The target is a DUF2249 domain-containing protein from Gammaproteobacteria.

Target sequence: MELDVSELEPCEPMMQIRAALEQLTVGESLVVYHRMEPVLLYPTLEQHGFSWRCETGVSHPVKLTIWRSA

Starting antibody Fv, with VH and VL each numbered sequentially: VH: EVQLVESGGGLIQPGGSLRLSCAASGFTIRDFLMSWVRQAPGKGLEWVSVILFEGLTVYADSVKGRFTISRDNSKNTLYLQMSSLRAEDTAVYYCARLDDSFLGYWGQGTMVTVSS VL: DIQMTQSPFTLSASVGDRVTITCRASQSVRNNLNWYQQKPGKAPKLLIYAASTLQSGVPSRFSGSESGTDFTLTISSLQPEDFATYYCQQMRNFPLTFGQGTKVEIK

All structures and effects described here are computed predictions, untested by experiment.

## Variant 1

Predicted affinity class for VH Arg30Ser: essentially unaltered. Neither side chain at this CDR-H1 position keeps a steady hold on the target, so there is probably little to lose. The starting design remains the incumbent, the best so far and the parent of the next variant.

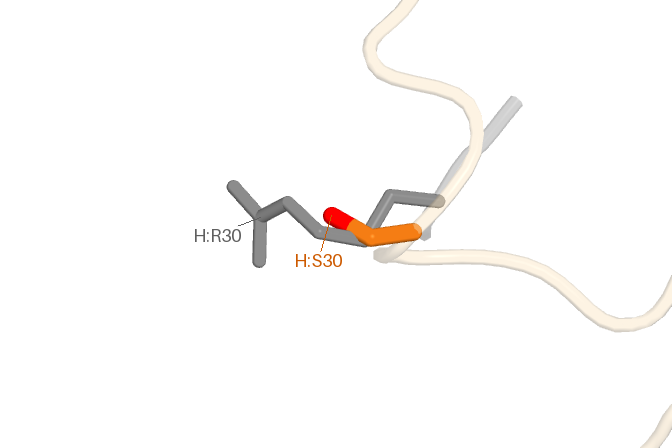
VH Arg30Ser has no target residue near enough to draw; close-ups show old side chains in gray, new ones in orange and target residues in blue. Here and below, any dashes link polar atoms that lie close in one sampled model; the discussion ignores those that don't recur across predictions.

## Variant 2

Here is the call for VH Phe32Leu with VH Phe53Trp: predicted binding is flat. Leucine preserves the contact with target Cys11. The larger tryptophan keeps target Arg18, leaves Met14, reaches Leu41 and hydrogen-bonds to Thr44, but these new contacts bring no net gain.

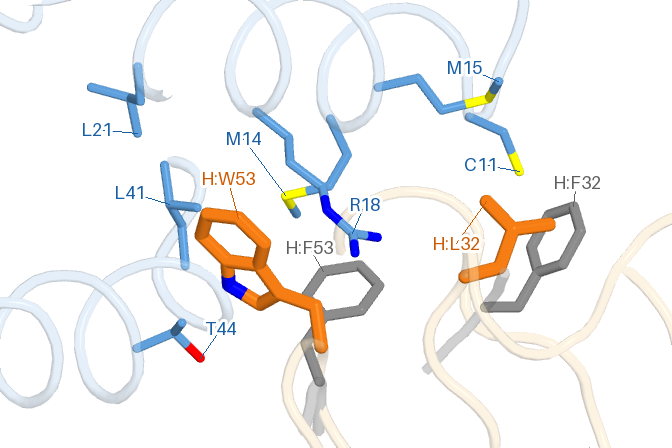
VH Phe32Leu and Phe53Trp near target Cys11, Met14, Arg18, Leu41 and Thr44.

## Variant 3

The expected effect of VH Leu56Asn with VH Ser101Ala on affinity is detrimental. Asparagine trades leucine's packing against target Pro43 and Gln47 for a hydrogen bond to Gln47. Alanine, like serine, touches target Met36. Lost nonpolar packing is a plausible cost, though neither substitution is tested alone.

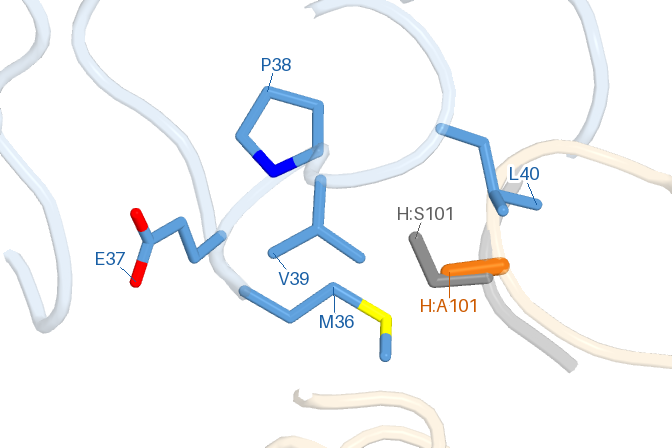
VH Ser101Ala beside target Met36 through Leu40.

## Variant 4

Modelled affinity for VH Asp100Val with VL Phe94Leu is compromised. Aspartate hydrogen-bonds to the backbone of target Cys11 and lies against Pro13. Valine's side chain cannot form that bond and meets target Met14 and Pro38 instead. VL Leu94 still reaches target Leu40, which makes the missing bond the likelier explanation.

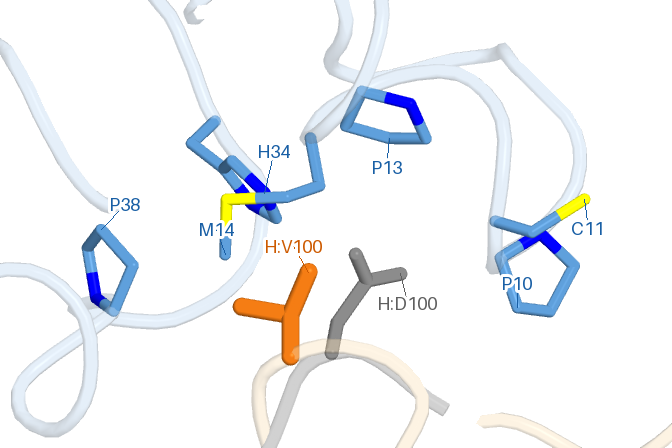
VH Asp100Val with target Cys11, Pro13, Met14 and Pro38.

## Variant 5

The call for VH Glu54His, VH Asp99Phe and VL Ala50Leu: computed binding is down. Histidine replaces a hydrogen bond to target His48 with packing, phenylalanine shifts contact from target Pro10 to Cys11, and leucine touches target Arg35 as well as Met36. The loss cannot be assigned to any one substitution.

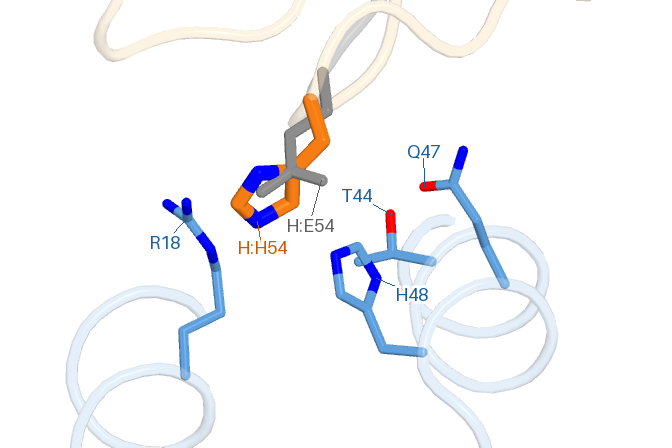
VH Glu54His with target Arg18, Thr44, Gln47 and His48.

## Variant 6

Predicted effect on affinity, VH Phe53Leu with VL Arg30Asn: detrimental. Leucine retains the contacts with target Met14 and Arg18. The shorter, neutral asparagine loses target Thr56 and reduces a salt bridge with Glu37 to a hydrogen bond, which may account for the decline.

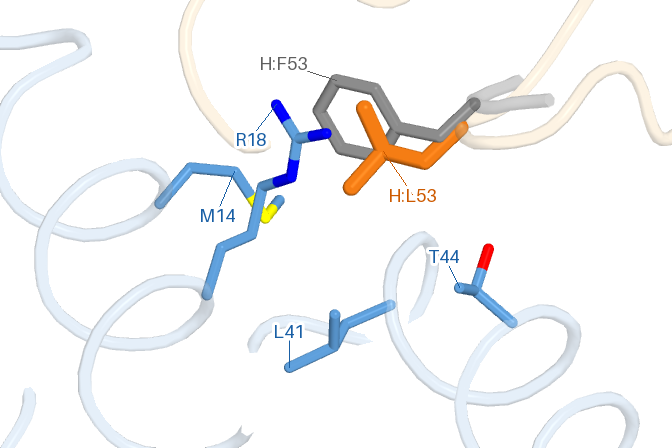
VH Phe53Leu with target Met14, Arg18, Leu41 and Thr44.

## Variant 7

Predicted affinity class for VL Ala50Ile: improved. Alanine in CDR-L2 reaches only target Met36, whereas isoleucine also lies against Arg35. Both target side chains offer nonpolar stretches, and covering them more fully probably helps, although contacts elsewhere shift too. This variant becomes the incumbent.

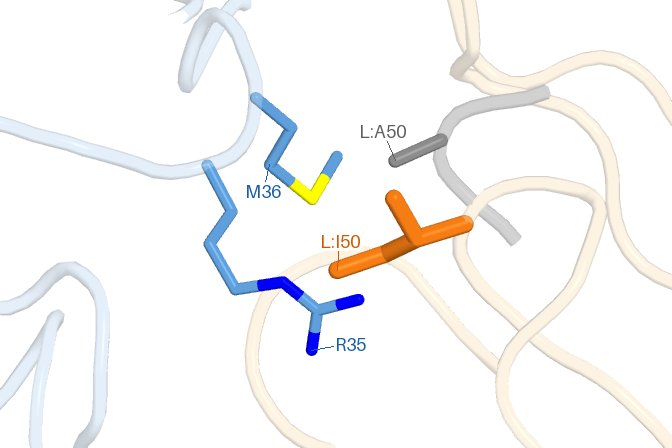
VL Ala50Ile beside target Arg35 and Met36.

## Variant 8

Here is the call for VH Glu54Gly, VH Leu56Ile and VL Asn32His: modelled binding is up. Glycine gives up contact with target His48, but its backbone hydrogen-bonds to Gln47. Isoleucine keeps target Pro43 and Gln47 while leaving Thr44, which VH Phe53 now touches and binds through its backbone.

Histidine preserves asparagine's hydrogen bond to the backbone of target Glu37, and its ring adds packing against Met36, Glu37 and Val39. Either chain could supply the gain, and all three substitutions enter the incumbent.

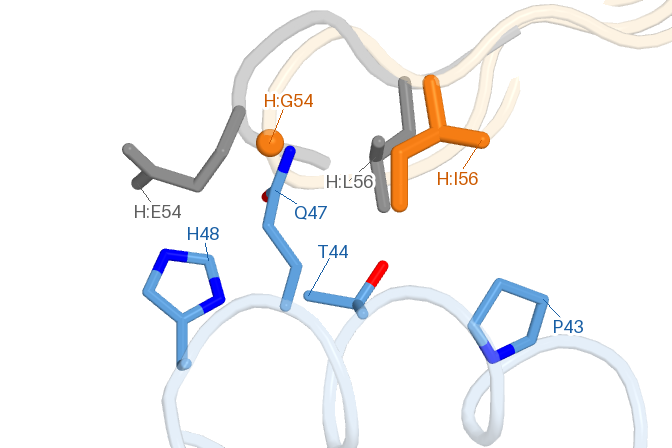
VH Leu56Ile and Glu54Gly with target Pro43, Thr44, Gln47 and His48.

## Variant 9

Effect on affinity, VL His32Leu: none expected. Leucine keeps target Met36 and Val39 but loses Glu37, including the backbone hydrogen bond. This suggests that nonpolar packing can compensate for that bond. The incumbent keeps histidine.

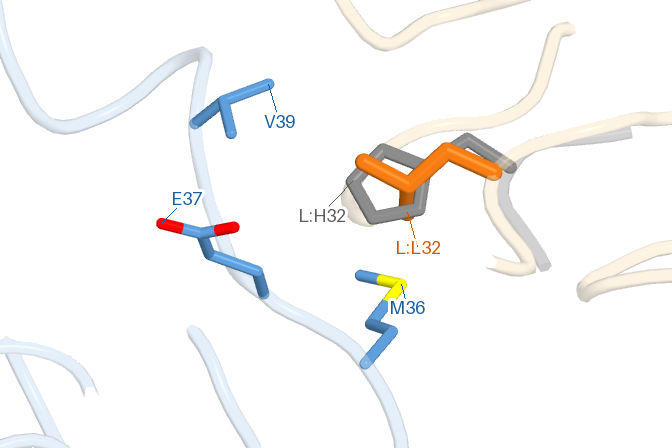
VL His32Leu with target Met36, Glu37 and Val39.

## Variant 10

Computed affinity for VH Leu98Lys is severely compromised. This CDR-H3 leucine only grazes target Leu40, yet the lysine variant cannot be placed reliably on the target, so its contacts are unknown. A charge may be poorly tolerated beside nonpolar surface, or it may disturb the loop.

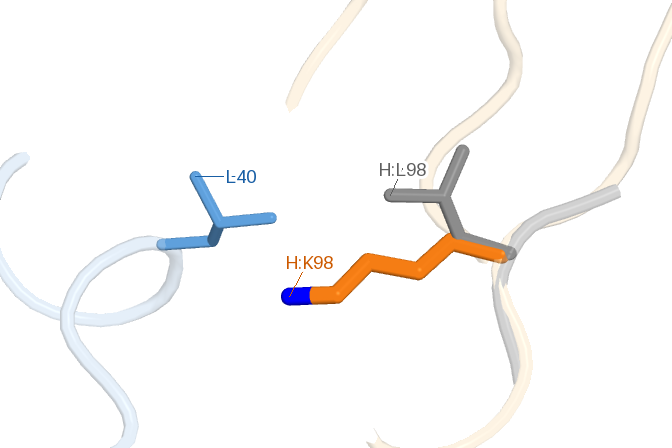
VH Leu98Lys, overlaid on the incumbent's pose, near target Leu40.

## Variant 11

The call for VH Asp100Phe with VL Tyr49Met: predicted binding is sharply down. Phenylalanine spreads across target Pro13, Met14, His34, Met36 and Pro38, but forfeits aspartate's hydrogen bonds to the backbone of Cys11 and Met14. Methionine, like tyrosine, touches target Pro10. As with VH Asp100Val, packing seems a poor replacement for those bonds, though both variants carry a second substitution.

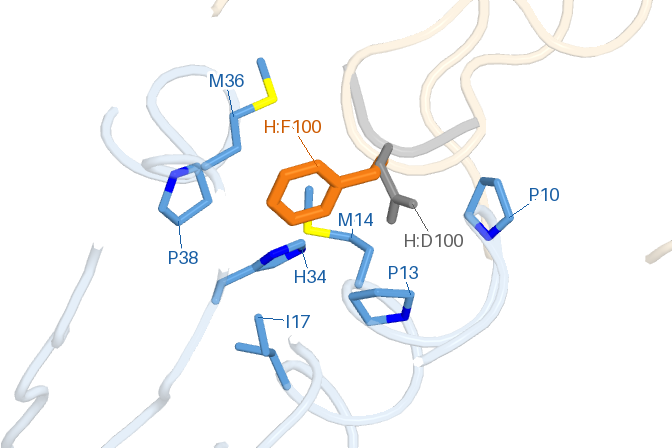
VH Asp100Phe with target Pro13, Met14, His34, Met36 and Pro38.

## Variant 12

The modelled effect of VL Ile50Val on affinity is detrimental. Valine, one carbon shorter, keeps target Met36 but no longer reaches Arg35. This isolated substitution supports the inference that isoleucine helps by spanning both.

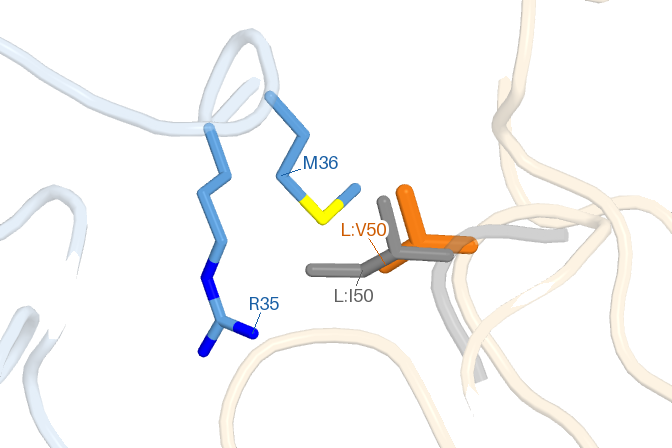
VL Ile50Val beside target Arg35 and Met36.

## Variant 13

Predicted affinity class for VH Leu52Ser with VL Arg92Lys: severely compromised. In the incumbent, leucine rests against target Pro43, while arginine forms a salt bridge with target Glu37 and touches Val39. The variant yields no trustworthy bound structure. Since lysine preserves the charge, the loss of leucine's nonpolar bulk is a reasonable but unproven suspect.

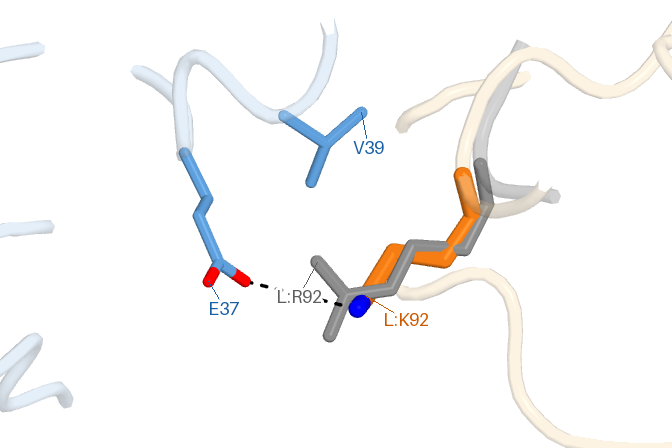
VL Arg92Lys with target Glu37 and Val39.

## Variant 14

Here is the call for VL Arg92Trp: computed binding is flat. The salt bridge to target Glu37 disappears, and tryptophan lies against Glu37 and Val39. Its broad ring apparently makes up for the charge pairing. The incumbent keeps arginine.

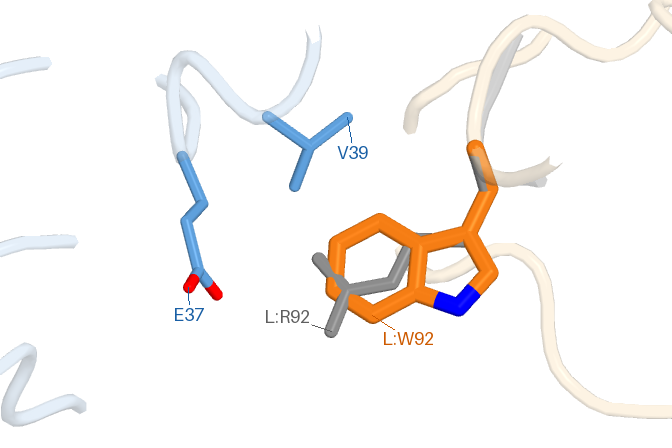
VL Arg92Trp with target Glu37 and Val39.

## Variant 15

Expected effect on affinity, VH Arg30Lys, Leu33Met and Ser101Lys together: strongly detrimental. VH position 30 loses a marginal contact with target Arg18, while positions 33 and 101 still meet target Leu40 and Met36, respectively. Elsewhere, VL Thr53 loses its packing against target Arg35. These modest shifts do not explain so large a drop, though a long, charged lysine may fit poorly beside target Met36.

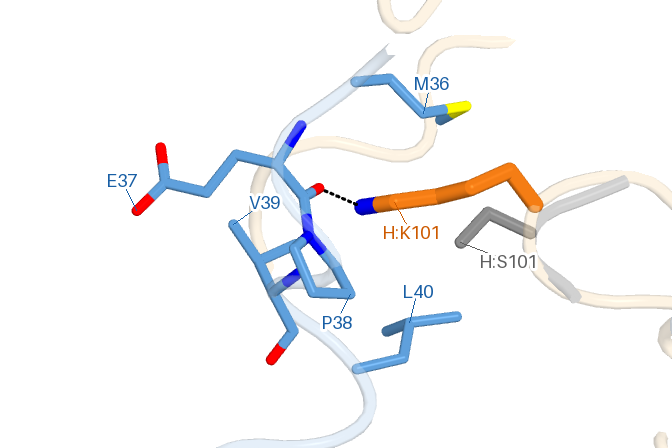
VH Ser101Lys beside target Met36 through Leu40.

## Variant 16

Modelled affinity for VH Leu33Ile with VH Ser101Asn is improved. Isoleucine only brushes target Leu40, where leucine made fuller contact, and asparagine retains serine's contact with target Met36. The contacts do not reveal why the pair helps. Both substitutions enter the incumbent.

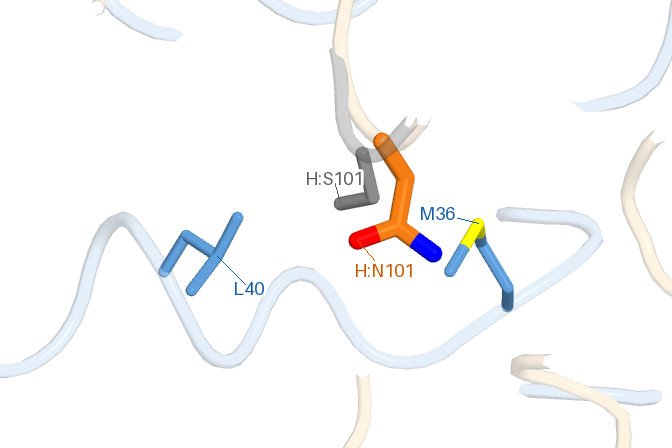
VH Ser101Asn with target Met36 and Leu40.

## The resulting design

Variant 16 is the overall best, with a confidently modelled interface and far better predicted binding than the start. It carries VH Leu33Ile, Glu54Gly, Leu56Ile and Ser101Asn, together with VL Asn32His and Ala50Ile.

Final sequence: VH: EVQLVESGGGLIQPGGSLRLSCAASGFTIRDFIMSWVRQAPGKGLEWVSVILFGGITVYADSVKGRFTISRDNSKNTLYLQMSSLRAEDTAVYYCARLDDNFLGYWGQGTMVTVSS VL: DIQMTQSPFTLSASVGDRVTITCRASQSVRNHLNWYQQKPGKAPKLLIYIASTLQSGVPSRFSGSESGTDFTLTISSLQPEDFATYYCQQMRNFPLTFGQGTKVEIK

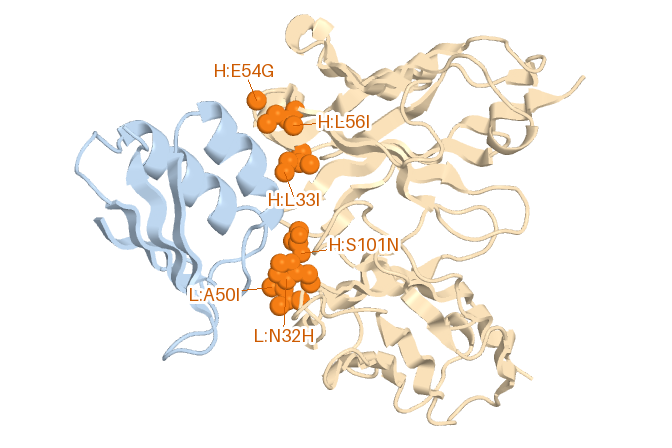
The final complex, with the target pale blue, the binder pale orange and side chains that differ from the start as orange spheres.

## What this target wants

Around target Arg35 to Val39, the predictions favor side chains large enough to cover the surface. The clearest case is VL Ile50, which spans target Arg35 and Met36 where alanine and valine fall short. VL position 32 accepts histidine or leucine, and VL position 92 arginine or tryptophan, so some polar contacts with target Glu37 appear replaceable.

The other preferences rest mostly on combined substitutions and are less certain. Along target Leu40 to Gln47, the predictions favor nonpolar side chains at VL Phe94 and VH Leu52, Phe53 and Ile56, supported by backbone hydrogen bonds from VH Phe53 and Gly54. The backbone of target Cys11 and Met14 appears to want a hydrogen-bond acceptor such as VH Asp100. VH Ile33 and Asn101 are favored as a pair.

The predictions argue most directly against lysine at VH position 98. More tentatively, they disfavor lysine at VH 101, nonpolar replacements at VH 100, small polar residues at VH 52 and 56, and giving up VL Arg30.